# Designing a minibinder for a Streptomyces SH3 domain-containing protein

The target is an SH3 domain-containing protein from Streptomyces, or possibly one domain of it.

Target sequence: MPTPFVPHGRALTGAAAAGLLLALSASGSALAAPANATYSYTSSVDANSSLRIGPSTTLQRVGITTAKDPVQIDCYYHGTDVNSGGHHTDVWYRMSRVTDPRLGTRYDAWSWGGNVNTPHDPPAGMPECHYE

Its site combines a largely nonpolar stretch from A15 to L24, a polar patch including N48, S50, R52 and R61, and a surface formed by I64, T66, R102 and L103. The binder has 89 residues.

Starting binder: VKLPYVFLILSEDGKYLAIELGGADEEKAELVEFSSVREAIRVLRRFKRENPEAFEEFKKNFLEEYKKFKGSKKAKKLARKIARFLEEQ

Predicted starting complex, target first:
């Protein structure tokens, strides 16, 4: 299993960056792996929610929801603590699938828990992701 | 003071064009949807006036990503119109 690190110091200004965001199929490089390969939790992510490569506000955005998007969640992780829109949590969800009516389906993306429709952060029984 | 950001969102079939506006730390963004490139360019002009540093970062990133953009003929045409506008700025 490769050591998961990114040399910092130069490339991690993505939170402040602007650019072209496309509706692309992600080819499988979301950070952290699911703890349980068969676990899947059906939920939704609110419209206008950022999608990222990992559980941090400083990691690269890879998409956005344009509607309340159905999702399948693999696992959760404690990442950046965010207080926004009346929600306060450090729980982030890794989603194997996000289906957007305008941008199509994205695989292996992360969303902050305050934008994810779950009864708790995390729901009971959801495994924690493995981060390499 | 947080700097705003802007991303352009363009579907591969060219049927959906929007601009994502937001702050650096937000996990929610404002989406402004457009039926035409002309309307999108008008918003970008306003963004340049109000946030020139963030606009320059957007321009640089867009022009680099545009060269790699893969989409339908319609989507490529829309992206090209925006690239030409940015090159004139």
């Amino acid at each position: 299993m490769p050591t998961p690190f990114v040399p910092h110091g130069r490339a991690l200004t993505g939170a402040a960056a602007a650019g072209l965001l496309l509706a692309l199929s992600a080819s499988g490089s979301a950070l952290a792996a699911p703890a349980n390969a068969t676990y899947s939790y059906t939920s939704s992510v609110d419209a206008n929610s950022s999608l990222r490569i990992g559980p941090s506000t400083t990691l690269q955005r890879v998409g956005i929801t344009t509607a309340k998007d159905p999702v399948q969640i693999d696992c959760y992780y404690h990442g950046t603590d965010v207080n926004s829109g009346g929600h306060h949590t450090d729980v982030w969800y890794r989603m194997s699938r996000v289906t957007d009516p305008r941008l199509g389906t994205r695989y292996d993306a992360w969303s902050w828990g305050g934008n994810v429709n779950t009864p708790h952060d995390p729901p009971a029984g959801m495994p924690e992701c493995h981060y390499e | 003071v947080k700097l705003p950001y802007v991303f352009l969102i363009l579907s591969e079939d060219g049927k959906y064009l929007a601009i994502e506006l937001g702050g650096a730390d937000e996990e929610k963004a404002e989406l402004v949807e457009f039926s035409s490139v002309r309307e999108a360019i008008r918003v970008l002009r306003r963004f340049k006036r109000e946030n020139p540093e963030a606009f320059e970062e957007f321009k640089k990133n867009f022009l680099e990503e545009y060269k790699k953009f893969k989409g339908s003929k319609k989507a490529k045409k829309l992206a090209r119109k925006i690239a030409r506008f940015l090159e004139e700025q």

All structures and binding outcomes here are predictions, with no experiment behind them. Each round makes swaps in the best binder so far, called the template. Because swaps come in pairs, neither can take sole credit or blame.

Round 1. The L8I+A29R form of the binder is predicted to grip the target far less tightly. In the template, the backbone of L8 hydrogen-bonds to target G19 and L21, and A29 to target N48. The variant has no reliable placement, but a long arginine may fit poorly where alanine sat.

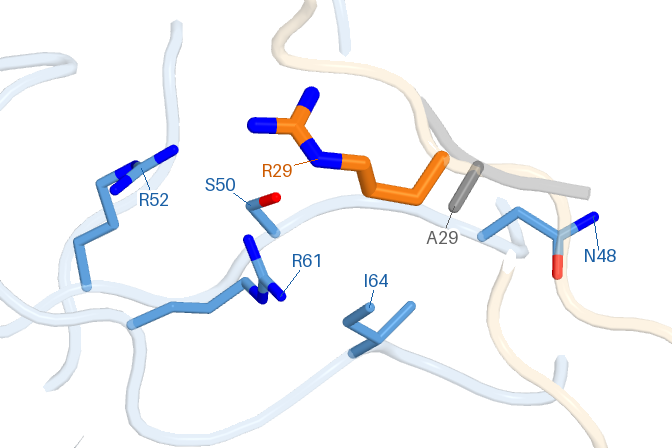
A29R near target N48, S50, R52, R61 and I64, with the old side chain gray, the new one orange and target residues blue. These views use one predicted model apiece and draw its polar contacts as dashes; a bond that most other predictions lack is treated as absent in the text.

Round 2. For E27L+L31P, the predicted effect on binding is strongly unfavorable. Binder E27 forms a salt bridge with target R52 and lies against T57, W92 and W112, while binder L31 covers target N48, I64 and T66. No dependable pose emerges. Leucine cannot pair with a charge, and proline probably disrupts the third strand.

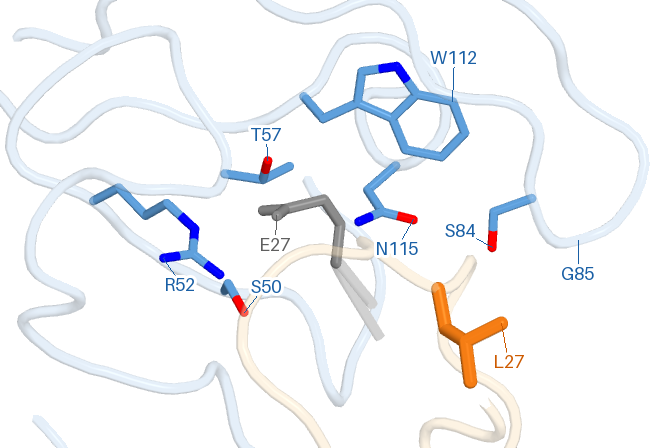
E27L with target S50, R52, T57, W112 and N115.

Round 3. Once A24I+N61L is made, the modelled interaction is undermined. Binder A24 only grazes the target, whereas binder N61 hydrogen-bonds to the backbone of target A18. Leucine's side chain cannot make that bond, though the variant's uncertain position leaves the cause open.

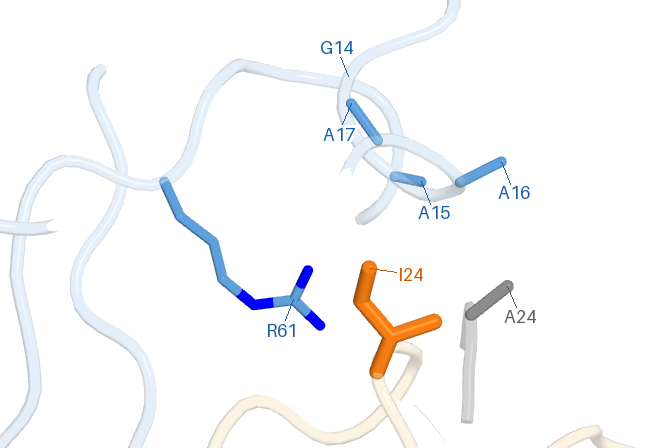
A24I, laid onto the earlier pose, near target A15, A16, A17 and R61.

Round 4. Given E20F+N61F, the model would expect greatly diminished binding. Binder E20 pairs with target R61 and rests against I64. The two phenylalanines can supply neither that salt bridge nor the hydrogen bond to target A18, which may explain why the variant finds no convincing pose.

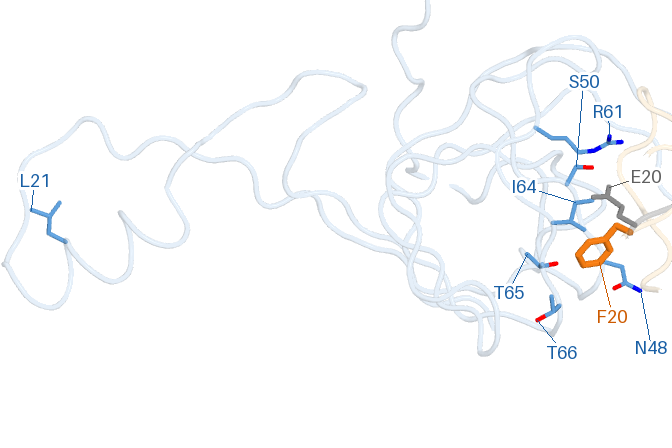
E20F among target L21, N48, R61, I64 and T66.

Round 5. With E20W+E27V applied, predicted binding is sharply reduced. These swaps remove the binder's acidic partners for target R61 and R52. The new contacts cannot be trusted, but greasy side chains seem poor substitutes beside these arginines.

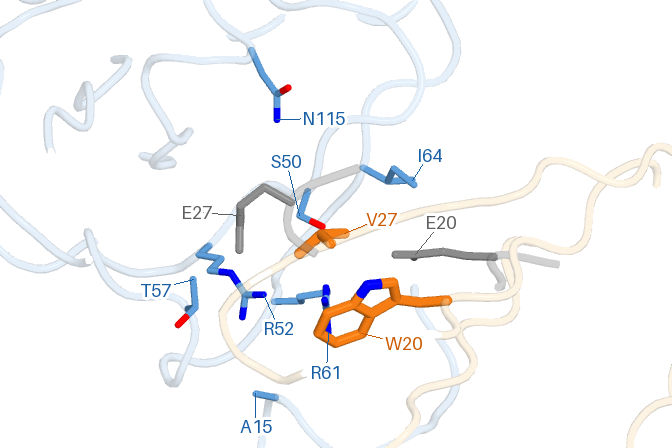
E20W+E27V, laid onto the earlier pose, near target S50, R52, R61 and I64.

Round 6. The takeaway for L10F+N61S is that computed binding deteriorates badly. Binder L10 only brushes target L21 to A23. Phenylalanine may crowd that spot, and serine may be too short to reach target A18, but no settled pose is available to check either idea.

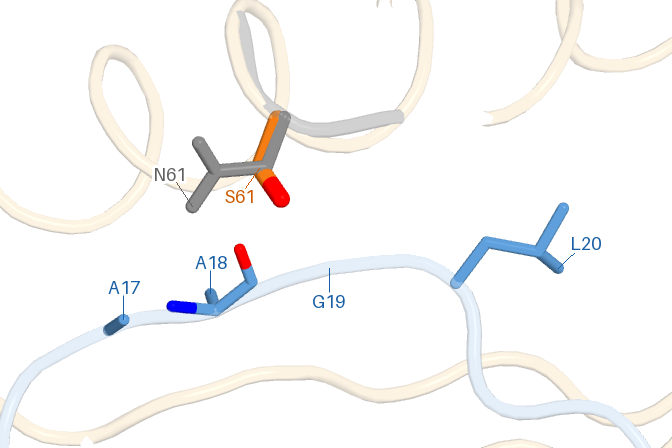
N61S, laid onto the earlier pose, beside target A17 to L20.

Round 7. The S11D+F58G form is expected to hold the target much more weakly. Binder S11 lies at the fringe of target R102 and L103, and binder F58 covers target A18 and G19. The variant cannot be placed with confidence. Glycine removes that cover and may loosen the second helix.

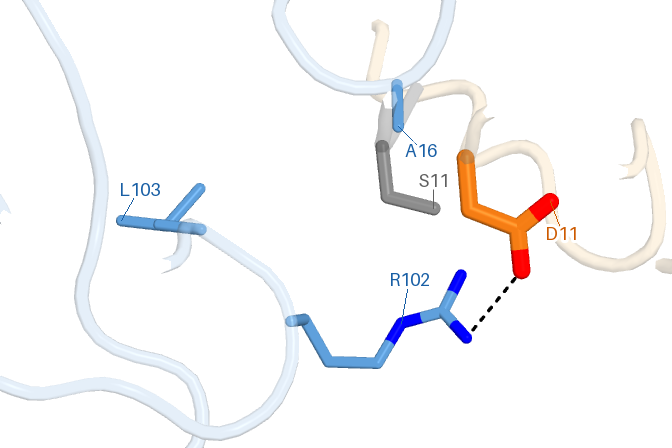
S11D with target A16, R102 and L103.

Round 8. The computed effect of L10F+Y66L on binding is very unfavorable. Binder L10 and Y66 make only glancing contacts, the latter with target L20, and the variant's placement is unreliable. The contacts do not explain so large a loss.

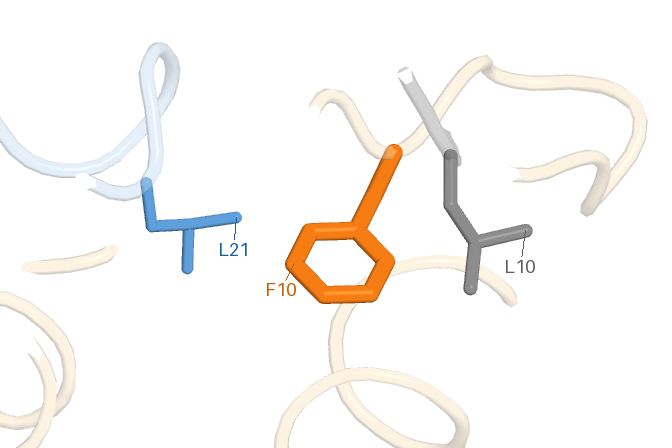
L10F beside target L21.

Round 9. Once E12P+A29P is made, the predicted interaction is greatly strengthened. Position 12 leaves target L24 and now skims R102 and L103. Binder P29 gives up alanine's hydrogen bonds to target N48 but nestles against N48, S49 and I64. The pose shifts: binder F7 reaches target I64 and the backbone of binder E26 bonds to target S50, while binder L8 loses its bond to target G19. The prolines may help by stiffening their loops. This variant becomes the template.

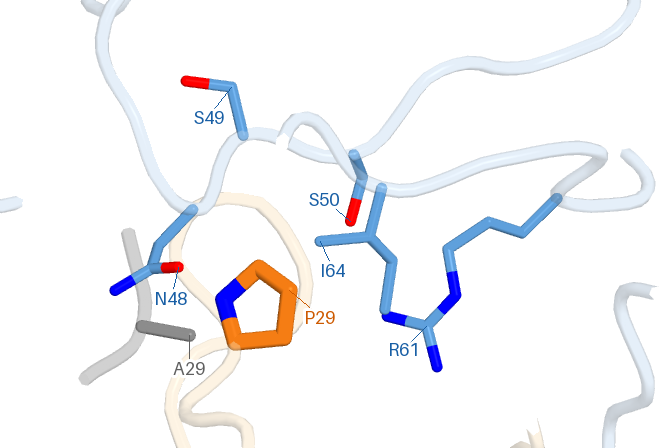
A29P against target N48, S49, S50, R61 and I64.

Round 10. Given P12W+F62I, the model expects much poorer binding. Binder W12 reaches target A23, but I62 loses the hold that phenylalanine had on target L22. As the binder shifts, its V43 and R46 leave target F5 and its P29 leaves target N48. New salt bridges to target D46 and R102 apparently do not compensate.

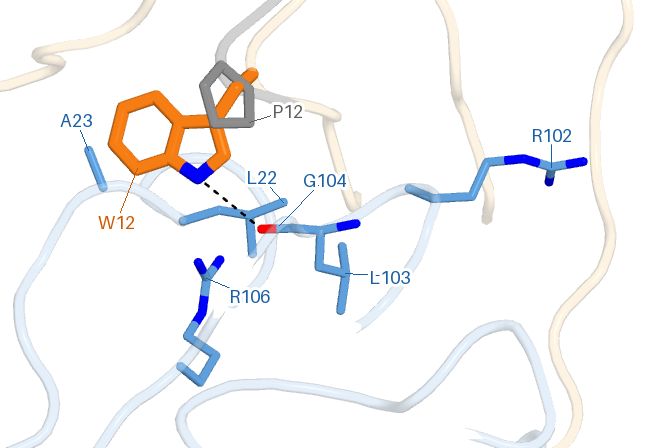
P12W with target L22, A23, R102 and L103.

Round 11. With L10A+Y16S applied, binding is predicted to fall steeply. Binder Y16 lies against target T66 and R102, whereas S16 hardly reaches R102, and position 10 stays peripheral. Binder I9 slides from target I64 toward T66 and R102. Losing the broad tyrosine ring plausibly leaves this edge poorly supported.

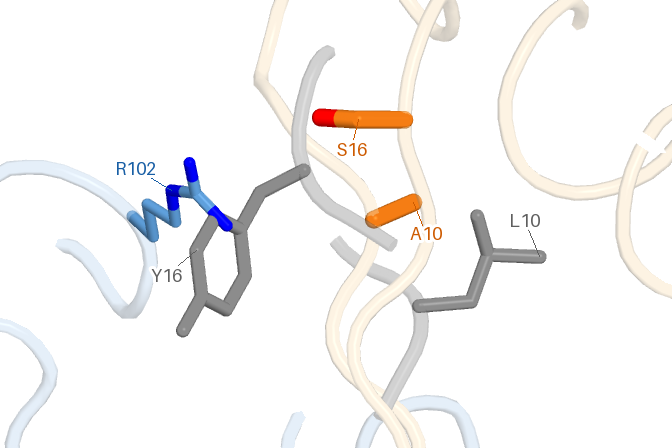
L10A+Y16S near target R102, with the old binder laid onto the new pose.

Round 12. For Y5R+K70E, the upshot is that modelled binding deteriorates. Binder Y5 has only slight contact with target A18 and R61 in this template, while R5 bonds to the backbone of target A16 and touches A17. Position 70 stays off the interface. The shifted pose loses contacts with target F5, N48 and G85, which may outweigh the new bond.

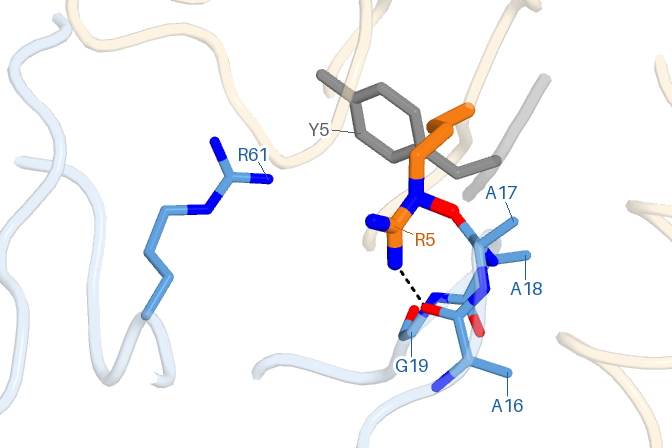
Y5R with target A16 to G19 and R61.

Round 13. The N61F+F62W form grips the target less tightly in the prediction. Position 61 trades a faint contact with target L20 for one with Q60, and W62 fails to keep phenylalanine's contact with target L22. Contacts with target F5, N48 and G85 go as well, so the larger rings seem to buy no useful surface.

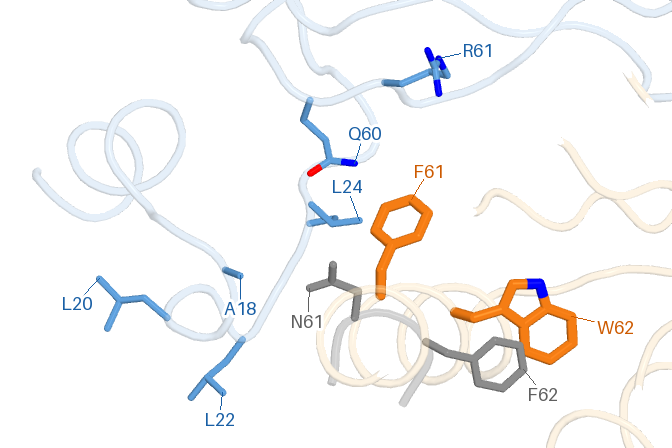
N61F+F62W with target L20, L22, Q60 and R61.

Round 14. F7W+N51W has a roughly neutral predicted effect on binding. Binder W7 keeps target R61 and I64 but exchanges L20 and L21 for G63. Position 51 loses a light touch on target L12. Gains and losses appear to balance, and the template stays.

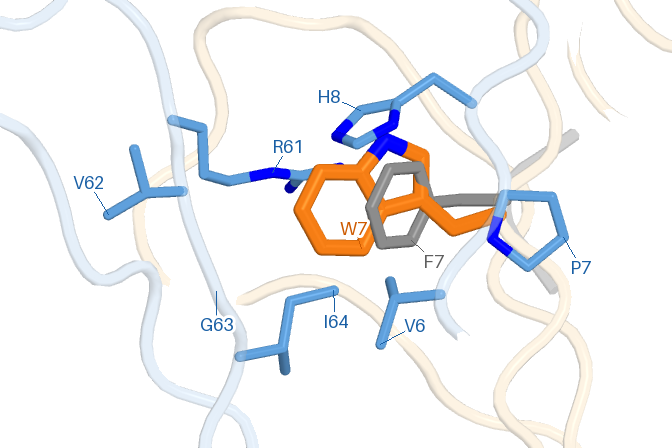
F7W near target R61, G63 and I64, with the old binder laid onto the new pose.

Round 15. Once V1W+G22S is made, the computed interaction is severely undermined. Position 1 has no steady target contact before or after, and binder S22 just grazes target R61. Binder V43 and R46 come away from target F5, but the local contacts do little to explain the drop.

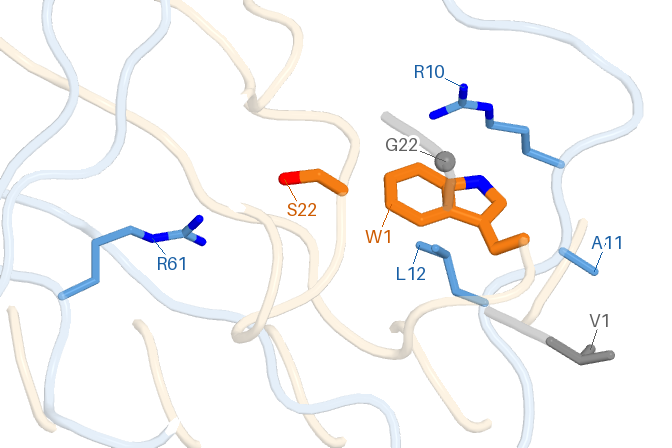
V1W+G22S near target R10, A11, L12 and R61, with the old binder laid onto the new pose.

Round 16. Given L10A+L21W, the model would expect far weaker binding. Binder W21 meets target F5 as leucine did, and position 10 still skims target A23. Elsewhere, binder I9, Y16 and P29 lose target I64, T66 and N48, respectively. The bulky tryptophan may be nudging the binder out of position.

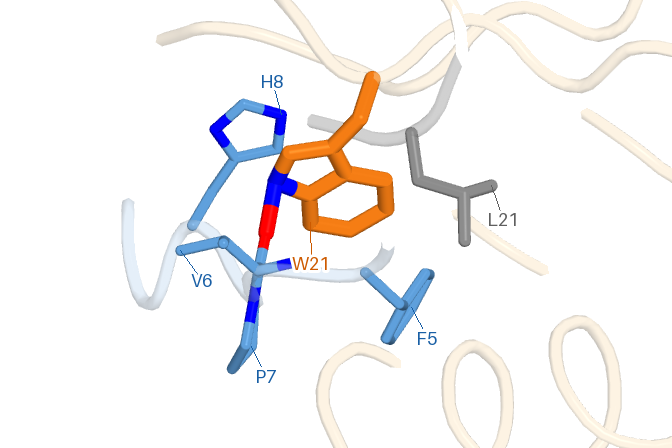
L21W with target F5, V6, P7 and H8.

Round 17. With P29A+N51Y applied, predicted binding is enhanced. The restored binder A29 regains its hydrogen bonds to target N48, including a backbone pairing that proline, lacking an amide hydrogen, is less able to make. Binder Y51 lies against target F5 and L12, where asparagine scarcely reached L12. The binder's G23 and A24 gain backbone bonds to target R61, while its E20 loses the salt bridge there. This is the new template, and it suggests that P29 is not essential to the gain in round 9.

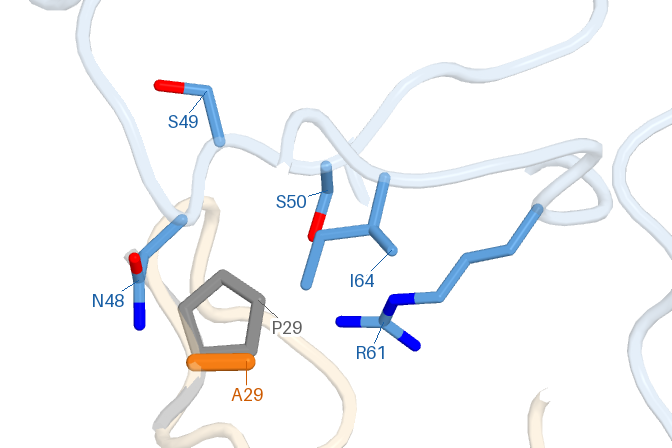
P29A with target N48, S49, S50, R61 and I64.

Round 18. The takeaway for F7N+L10V is that predicted binding improves. Binder N7 gives up phenylalanine's contact with target R61 but stays against A18 and G19, now hydrogen-bonding to their backbones. Binder V10 settles onto target L21, which leucine only brushed. A small amide probably suits this exposed backbone, and valine suits a strand. Although binder I19 and V43 leave target F5, both swaps are kept.

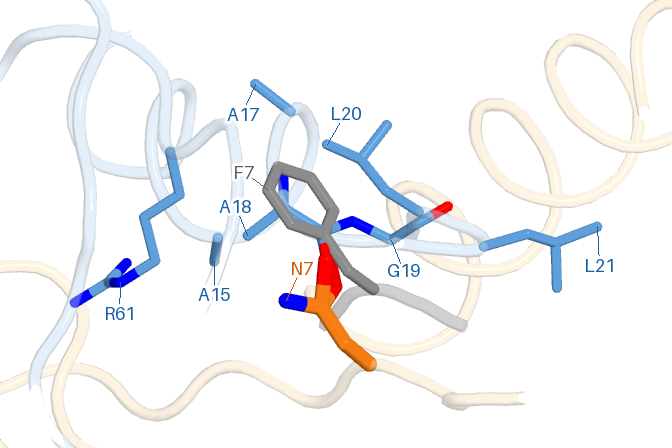
F7N with target A18, G19, L20, L21 and R61.

The round 18 design is the best overall. It carries F7N+L10V+E12P+N51Y, has a confidently modelled interface, and is predicted to bind far better than the starting binder.

Final binder: VKLPYVNLIVSPDGKYLAIELGGADEEKAELVEFSSVREAIRVLRRFKREYPEAFEEFKKNFLEEYKKFKGSKKAKKLARKIARFLEEQ

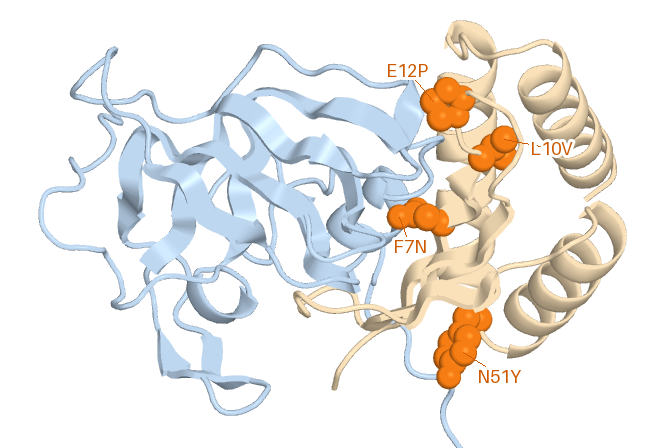
The final complex, with the target pale blue, the binder pale orange and side chains that differ from the start as orange spheres.

The predictions favor a binder whose loop from G23 to A29 offers backbone hydrogen bonds to target N48, S50, R52 and R61. Within that loop, they favor glutamate at 27 to pair with target R52, and alanine at 29, though proline is tolerated. Around it, binder L31 and E20 rest on target I64, Y16 spans target T66 and R102, and I9 and P12 meet target L103.

Along the target's nonpolar stretch, the predictions favor asparagine at binder position 7 for the backbone of target A18 and G19, although aromatic rings are also workable there. They favor valine at 10 and phenylalanine at 62 against target L21, and phenylalanine at 58 over target G19. Tyrosine at 51 is retained, but it is not among the final pose's main contacts.

With the caution that every swap has a partner, the predictions argue against nonpolar replacements for binder E20 or E27, proline at 31, stripping the rings from 16 or 58, and replacing N61 or F62. Phenylalanine or alanine at 10 also fares poorly, and no pair that introduces tryptophan improves predicted binding.